Antibody Fv designs against a Sulfitobacter histidine kinase

The starting design is an antibody Fv lying across a largely helical surface of a Sulfitobacter histidine kinase, of which this sequence may be a single domain.

Target: MNDSAKSLPTDDPRQKLLEAAKLVEDAAYDLASSHSSRLVSELIVIAAEMDRIAKAISLTERVQDEVTKI

Starting design: VH: QVQLQESGPGLVAPSQSLSITCTVSGFSLSRYRLNWVRQPPGKGLEWLGMIQLDGSTSYNSALKSRLSISKDNSKSQVFLKMNSLHTDDTARYYCARTRLGGFDYWGQGTTVTVSS VL: DIVLTQSPASLSASVGETVTITCRASGNIDGFIAWYQQKQGKSPQLLVYYASRLSDGVPSRFSGSGSGTQYSLKINSLQPDDFGSYYCQHTFGKKTFGGGTKLEIK

Co-folded model of the target and the binder:
Amino acid sequence: MNDSAKSLPTDDPRQKLLEAAKLVEDAAYDLASSHSSRLVSELIVIAAEMDRIAKAISLTERVQDEVTKI
Amino acid sequence: QVQLQESGPGLVAPSQSLSITCTVSGFSLSRYRLNWVRQPPGKGLEWLGMIQLDGSTSYNSALKSRLSISKDNSKSQVFLKMNSLHTDDTARYYCARTRLGGFDYWGQGTTVTVSS
Amino acid sequence: DIVLTQSPASLSASVGETVTITCRASGNIDGFIAWYQQKQGKSPQLLVYYASRLSDGVPSRFSGSGSGTQYSLKINSLQPDDFGSYYCQHTFGKKTFGGGTKLEIK
Repeated sequence: MNDSAKSLPTDDPRQKLLEAAKLVEDAAYDLASSHSSRLVSELIVIAAEMDRIAKAISLTERVQDEVTKI
Repeated sequence: QVQLQESGPGLVAPSQSLSITCTVSGFSLSRYRLNWVRQPPGKGLEWLGMIQLDGSTSYNSALKSRLSISKDNSKSQVFLKMNSLHTDDTARYYCARTRLGGFDYWGQGTTVTVSS
Repeated sequence: DIVLTQSPASLSASVGETVTITCRASGNIDGFIAWYQQKQGKSPQLLVYYASRLSDGVPSRFSGSGSGTQYSLKINSLQPDDFGSYYCQHTFGKKTFGGGTKLEIK
């Protein structure tokens, strides 16, 4: 695995955004046991947007039938 | 490549216990939450429970007293146990991964028949 | 726990038509709803999460909408490959599924 032999300070902005999205999603799940669905939903929206942007940053051509932004 | 595969006993007698294993590959159980879902023949989907990253669980309220979900991150396995089986527990049992609230990957499912 | 009332239970439509499946929740779910397609003999596949966001690889002719207690899945320009069953799911806290909609293509 690339980068597996060393600490992963990745310069890849796609990987940074994917990891940030995962951290926000995890926070949302941790808060869901004790906080309102409205607060948690705002975090899910943020995580989903980070994920979408990360997937739009690609070194290969990735074309979906349609990319819909909400 | 993300994959999930369920393995269970096939046929089980009433009053016995059901044990099913979900084996995953292409991702880590330390980073993704897993769910169990069942589907009786010709019927809809029923959520059974979820296991969190830290191993804590939540269950379907109607089935909670009979269910136990656990995992072994090092073996990439999640386990479902259901006690005190009835014929109504006959179903196809799936495991599924959570991503942003949706279940983005599912196993093929394993059929369990509860019959005398 | 949230109860989802999904309608219709079955639906027939022709290729090229637009269909809408609805899901009503017993209380406000704040967009925590997903939609799945299940073809006969296969596992469910995620179409939409968080009410309106398309899962990777899902054609844009699928769309989800709604807020509060009322949600919909819309399929524009129906294709032969779209027949099967569709399920909505409440995704916050304890999960629940709607009863399903069987879509038949004429």

Every structure and effect on binding here is a computed estimate, with nothing measured. Numbering runs sequentially along each chain. Antibody residues are labelled heavy or light, and all others belong to the target.

Heavy Arg31, Arg33 and Arg99 form salt bridges with Glu19, Asp26 and the Glu25/Asp51 pair, respectively. Light Phe32, Tyr50 and Phe92 cover a patch running from Ala32 to Val45, while light Arg53 and Asp56 pair with Glu49 and Lys55. Each trial makes a swap in the incumbent, the best design so far.

Trial 1. Light F32Y adds a hydroxyl to a CDR-L1 ring that rests against Ser37, Val40, Ser41 and Ile44. The swap is predicted to leave the Fv a far weaker binder, and the starting design stays. The variant cannot be placed reliably, so contacts offer no explanation, though the longer side chain may not fit.

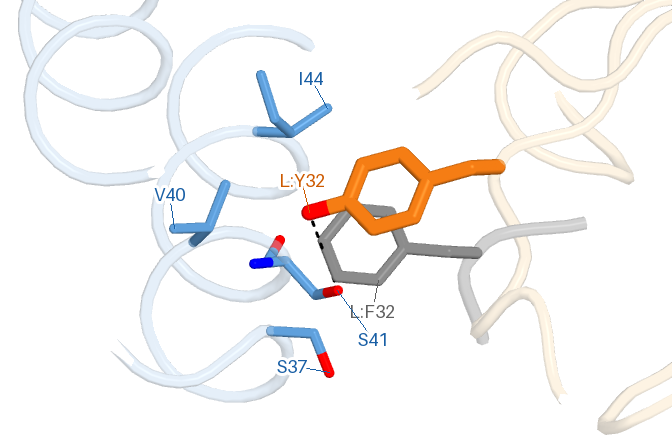
Light F32Y beside target Ser37, Val40, Ser41 and Ile44, with the old side chain gray, the new one orange and the target's residues blue. Throughout, dashed lines are the polar contacts of just the one model drawn; some don't hold up in repeat predictions, and the text doesn't count them.

Trial 2. Light F32S removes the same ring from Ser37, Val40, Ser41 and Ile44. The predicted call is no real difference, and the swap is not kept. The serine hydrogen-bonds to Ser41, perhaps offsetting the lost packing and a lost salt bridge between heavy Arg99 and Glu25. This position seems to tolerate shrinking better than lengthening.

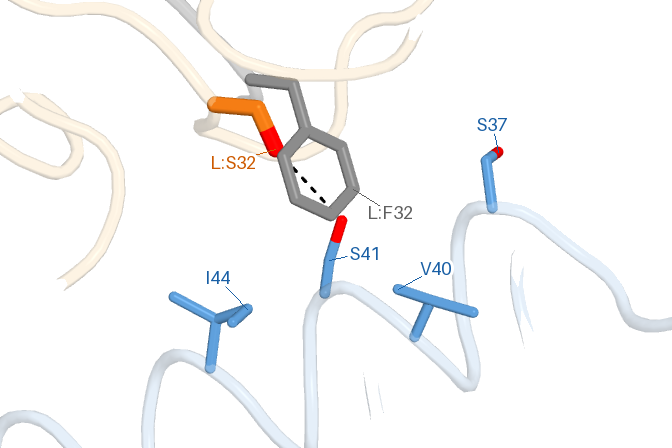
Light F32S beside target Ser37, Val40, Ser41 and Ile44.

Trial 3. Heavy T98D replaces a CDR-H3 threonine that only grazes Glu25 and Tyr29. One would expect this variant to bind far more tightly, and it becomes the incumbent. The aspartate lies against Tyr29 and hydrogen-bonds to it. The heavy Leu100 backbone also bonds to Tyr29, and light Asp30 reaches Arg38. A carboxylate is a good acceptor for a tyrosine hydroxyl, and here it probably helps seat the whole loop.

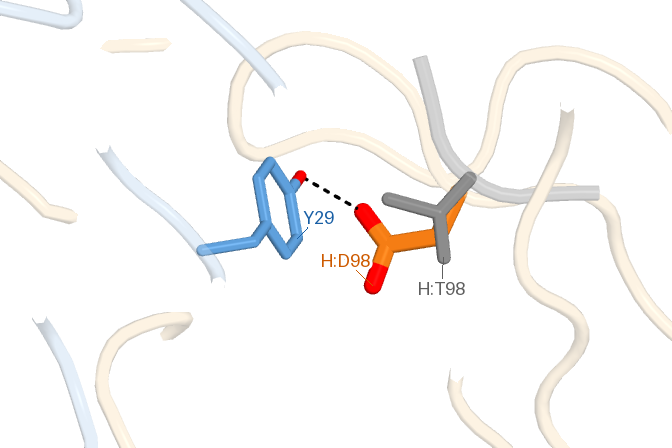
Heavy T98D beside target Tyr29.

Trial 4. Heavy R33F changes a CDR-H1 arginine that pairs with Asp26, leans on Tyr29 and sits near the like charge of Lys22. Predicted engagement of the target wanes sharply, so the arginine stays. No dependable pose emerges. Phenylalanine removes the possible repulsion from Lys22, but its lack of a polar group for Asp26 may matter more.

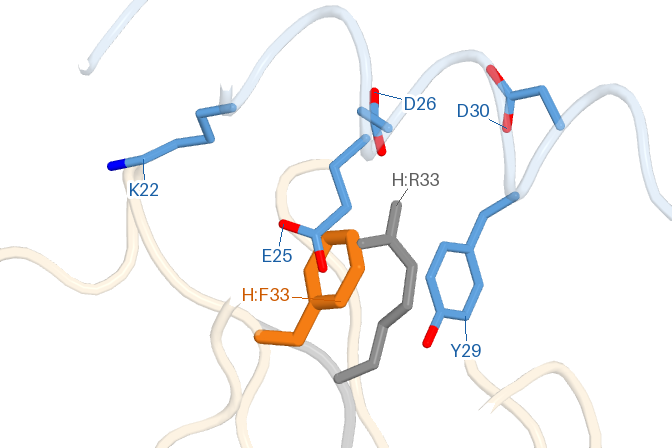
Heavy R33F beside target Lys22, Asp26, Tyr29 and Asp30.

Trial 5. Light D30L replaces a CDR-L1 aspartate that touches Ser37 and Arg38, hydrogen-bonding to the former and to the backbone of the latter. Swapping in leucine is expected to give a far weaker binder, and it is dropped. Leucine touches both residues but bonds to neither, and heavy Leu100 loses its bond to Tyr29. This spot, where a helix begins, apparently needs an acceptor more than bulk.

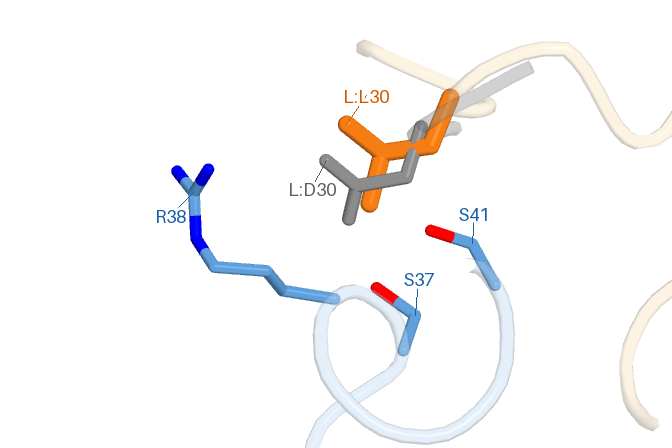
Light D30L beside target Ser37, Arg38 and Ser41.

Trial 6. Light Y50Q alters a CDR-L2 tyrosine lying over Ser41, Ile44 and Val45. The computed call is about even, so the incumbent stands. Glutamine keeps the Ile44 contact and hydrogen-bonds to Ser41, as does the light Asp30 backbone. These gains may balance the loss of the Val45 contact and some of the heavy chain's hold on Tyr29.

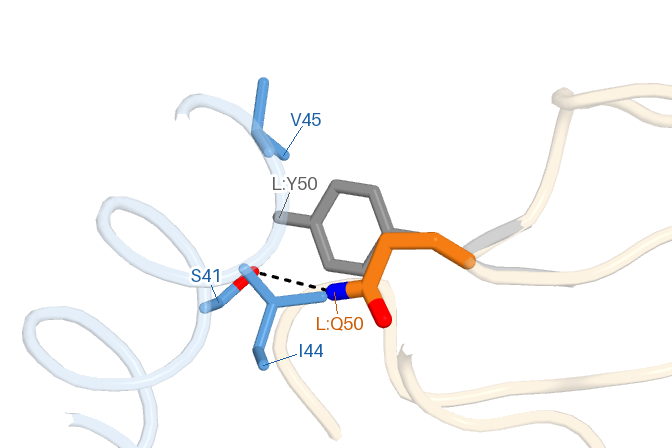
Light Y50Q beside target Ser41, Ile44 and Val45.

Trial 7. Heavy L53A trims a CDR-H2 leucine that just brushes Asp26. One would expect weaker binding than the incumbent's, and leucine is retained. Alanine makes no lasting contact. Heavy Arg33 gains a salt bridge with Glu25, but heavy Asp98 and Leu100 lose their bonds to Tyr29. The leucine may act indirectly, by supporting neighbouring loops.

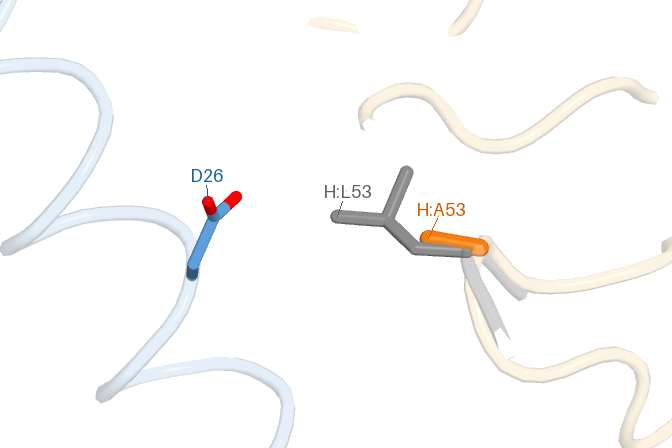
Heavy L53A beside target Asp26.

Trial 8. Heavy G101F puts a ring on a CDR-H3 glycine whose backbone hydrogen-bonds to Tyr29. Modelled engagement intensifies, and this variant is the new incumbent. The backbone bond survives, the ring nestles among Ala28, Tyr29, Ala32, Val40 and Ile44, and heavy Met50 now meets Tyr29. The phenylalanine probably fills a hydrophobic hollow that glycine leaves empty.

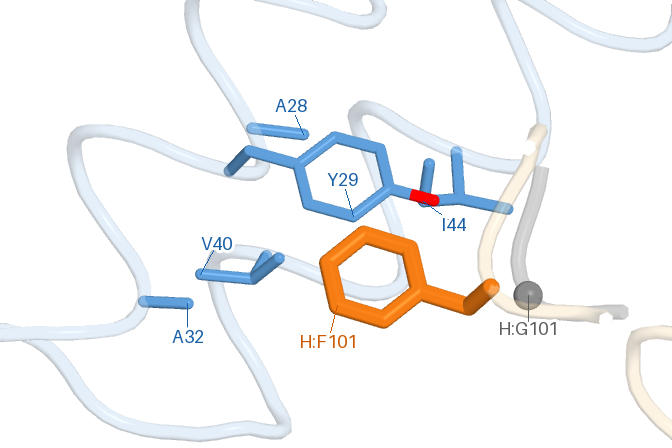
Heavy G101F beside target Ala28, Tyr29, Ala32, Val40 and Ile44.

Trial 9. Heavy R33N shortens the arginine, which now pairs with both Asp26 and target Asp30 while leaning on Tyr29. The swap should, by prediction, leave a weaker binder, and it is set aside. Asparagine only skims Tyr29, while heavy Met50 loses Tyr29 and heavy Arg99 loses its Glu25 salt bridge. Though polar, asparagine seems too short to reach the aspartates.

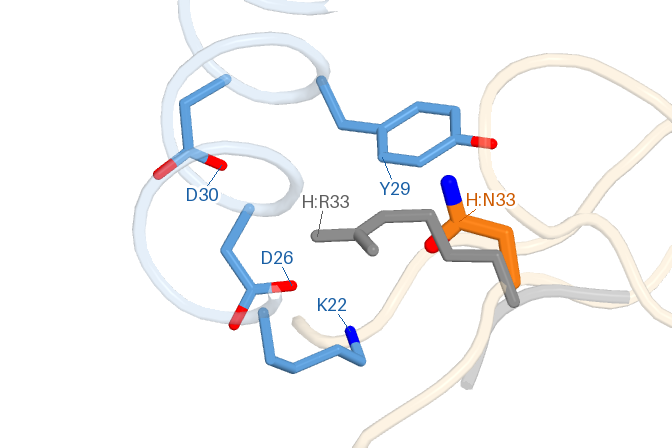
Heavy R33N beside target Lys22, Asp26, Tyr29 and Asp30.

Trial 10. Light F92H changes a CDR-L3 ring that covers Ala32, Ser36, Ser37 and Val40. The predicted call is worse, so phenylalanine stays. Histidine keeps those neighbours and adds a hydrogen bond to the His35 backbone, but the same heavy Met50 and Arg99 contacts lapse. The new bond may not repay the cost of burying a more polar ring against Ala32 and Val40.

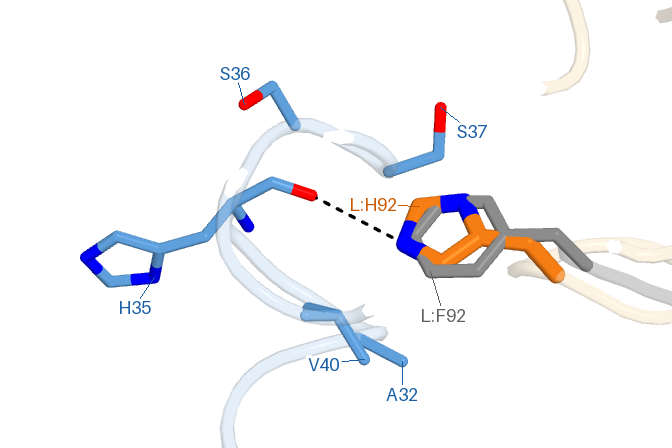
Light F92H beside target Ala32, His35, Ser36, Ser37 and Val40.

Trial 11. Heavy F101V puts a smaller hydrophobic residue where the ring meets Ala28, Tyr29, Ala32, Val40 and Ile44. One would expect this variant to bind far more weakly, and it is discarded. Its pose is too uncertain to read. Valine may have neither the reach of phenylalanine nor the backbone freedom of glycine.

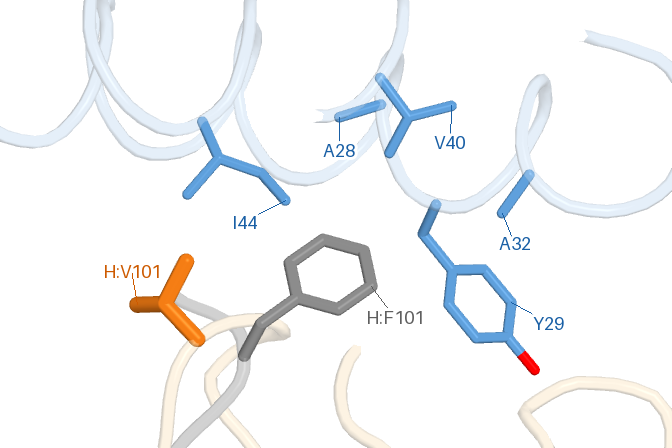
Heavy F101V beside target Ala28, Tyr29, Ala32, Val40 and Ile44.

Trial 12. Heavy R99Q neutralizes the CDR-H3 arginine that bridges Glu25 and Asp51 and bonds to Tyr29 through its backbone. Engagement is predicted to wane, and the incumbent holds. Glutamine makes only glancing contact with these residues, and heavy Met50 and Leu100 lose their links to Tyr29. The acidic pair likely calls for a long, positively charged side chain.

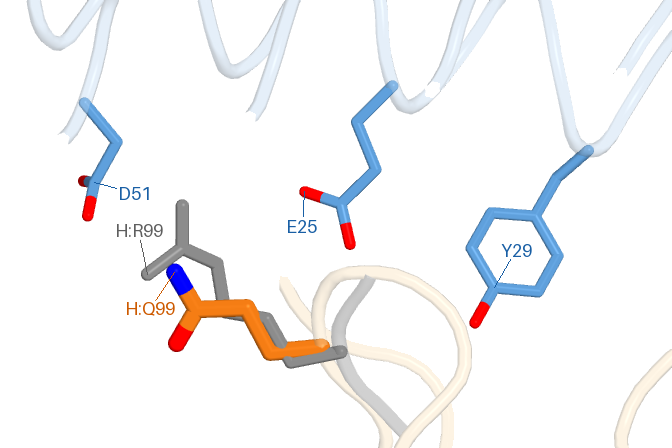
Heavy R99Q beside target Glu25, Tyr29 and Asp51.

Trial 13. Heavy R33Y offers a phenol in place of the arginine that contacts Asp26, Tyr29 and target Asp30. Swapping it in is predicted to leave a roughly equal binder, and arginine is kept. The tyrosine rests on Tyr29 and hydrogen-bonds to Asp26. Set beside phenylalanine, tried on an earlier incumbent, this suggests that a donor reaching Asp26 matters more than the charge itself.

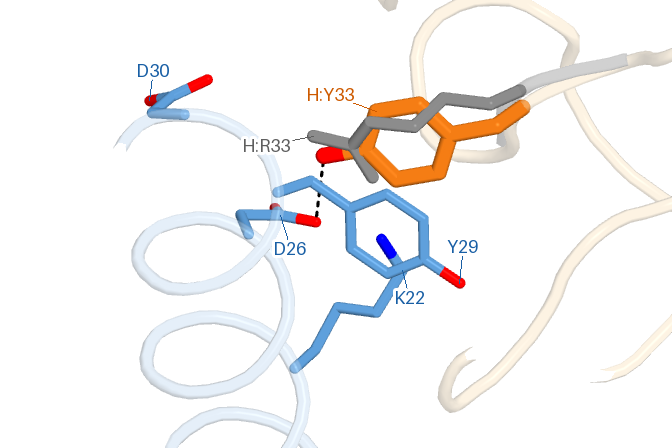
Heavy R33Y beside target Lys22, Asp26, Tyr29 and Asp30.

Trial 14. Heavy R33H tries a smaller polar ring at the same spot, where arginine meets Tyr29 and both aspartates. The modelled call is worse, with no change of incumbent. Histidine touches Tyr29 but bonds to neither aspartate. Like asparagine, it probably falls short of Asp26.

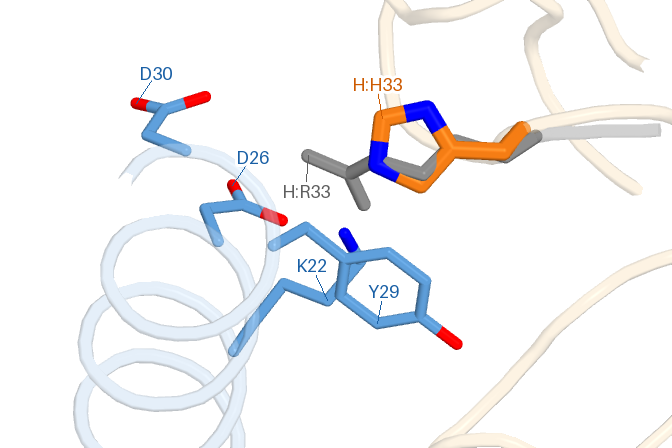
Heavy R33H beside target Lys22, Asp26, Tyr29 and Asp30.

Trial 15. Light D30L returns, now alongside heavy Phe101, again replacing the aspartate bonded to Ser37 and the Arg38 backbone. One would expect weaker binding than the incumbent's, and aspartate stays. Leucine again touches both without bonding, while light Phe32 slips off Ile44 and light Phe92 off Ser36. The hydrogen bonds seem to help position the light chain's loops.

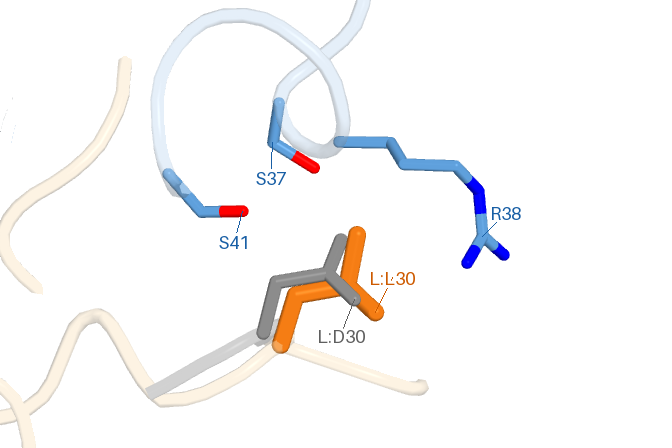
Light D30L beside target Ser37, Arg38 and Ser41.

Trial 16. Heavy D98T restores the original threonine in place of the aspartate bonded to Tyr29. Computed engagement wanes, so the aspartate is carried on. Threonine touches Tyr29 without a hydrogen bond, and heavy Arg33 and Arg99 lose their salt bridges to target Asp30 and Glu25, respectively. The aspartate's bond appears to count even with heavy Phe101 present.

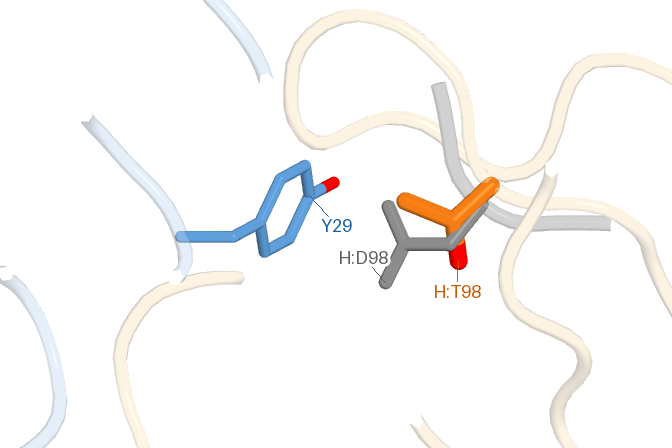
Heavy D98T beside target Tyr29.

Trial 17. Light F92A strips away the ring covering Ala32, Ser36, Ser37 and Val40. The swap is expected to leave a far weaker binder and is rejected. Alanine has no persistent contact with the target, and heavy Arg33, Met50 and Arg99 also lose contacts. Together with the histidine result, this suggests a need for both size and nonpolar character.

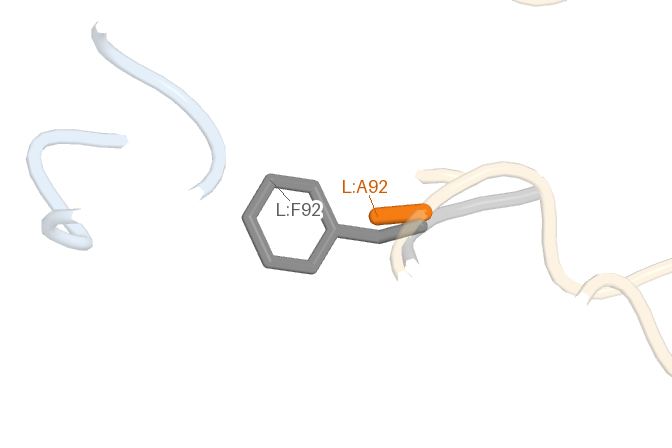
Light F92A with the earlier binder overlaid on the new pose and no target residue drawn.

Trial 18. Light Y49H changes a framework tyrosine that lightly brushes Ala48. The predicted call is essentially no difference, and tyrosine remains. Histidine holds no regular contact with the target, so this peripheral position probably contributes little.

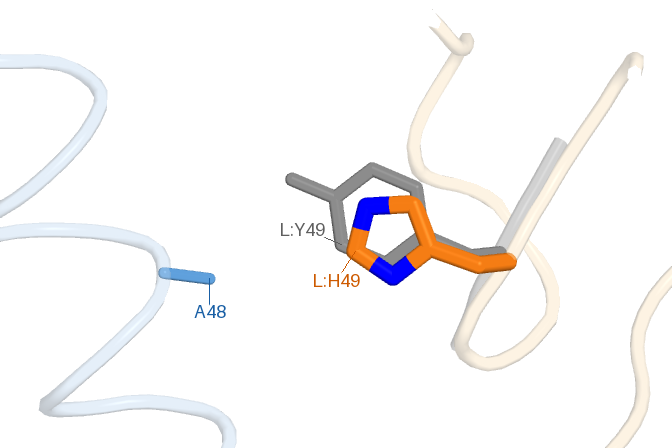
Light Y49H beside target Ala48.

The best design carries heavy T98D/G101F and an unchanged light chain. It is predicted to bind far better than the starting design, although confidence in its interface is only moderate.

Final design: VH: QVQLQESGPGLVAPSQSLSITCTVSGFSLSRYRLNWVRQPPGKGLEWLGMIQLDGSTSYNSALKSRLSISKDNSKSQVFLKMNSLHTDDTARYYCARDRLFGFDYWGQGTTVTVSS VL: DIVLTQSPASLSASVGETVTITCRASGNIDGFIAWYQQKQGKSPQLLVYYASRLSDGVPSRFSGSGSGTQYSLKINSLQPDDFGSYYCQHTFGKKTFGGGTKLEIK

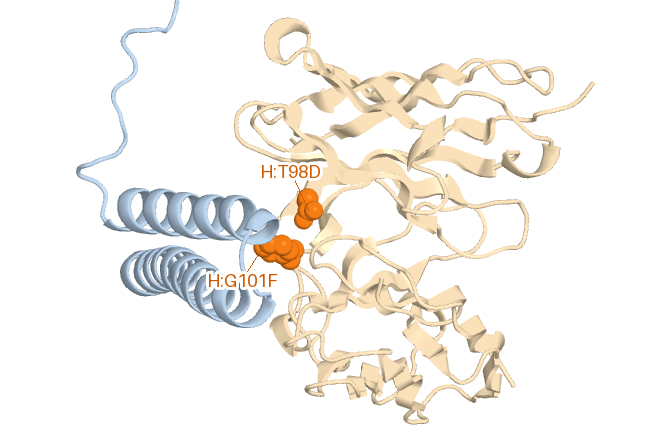
The final complex, with the target pale blue, the binder pale orange and the side chains that differ from the start shown as orange spheres.

The predictions favor a binder built around Tyr29, with aspartate at heavy 98 to hydrogen-bond to it and phenylalanine at heavy 101 to fill the space between it, Ala28, Ala32, Val40 and Ile44. The acidic residues nearby want long side chains: arginine at heavy 99 for Glu25 and Asp51, and arginine or tyrosine at heavy 33 for Asp26. On the light chain, the predictions favor aspartate at 30 for Ser37 and Arg38, and a large nonpolar ring at 92 over Ala32 and Val40.

Light Ser32, Gln50 and His49 are each tolerated without predicted gain. The modelled results argue against tyrosine at light 32, leucine at light 30, a smaller or more polar residue at light 92, valine at heavy 101, glutamine at heavy 99, and short or purely nonpolar side chains at heavy 33. They also favor keeping heavy Leu53, little as it touches the target.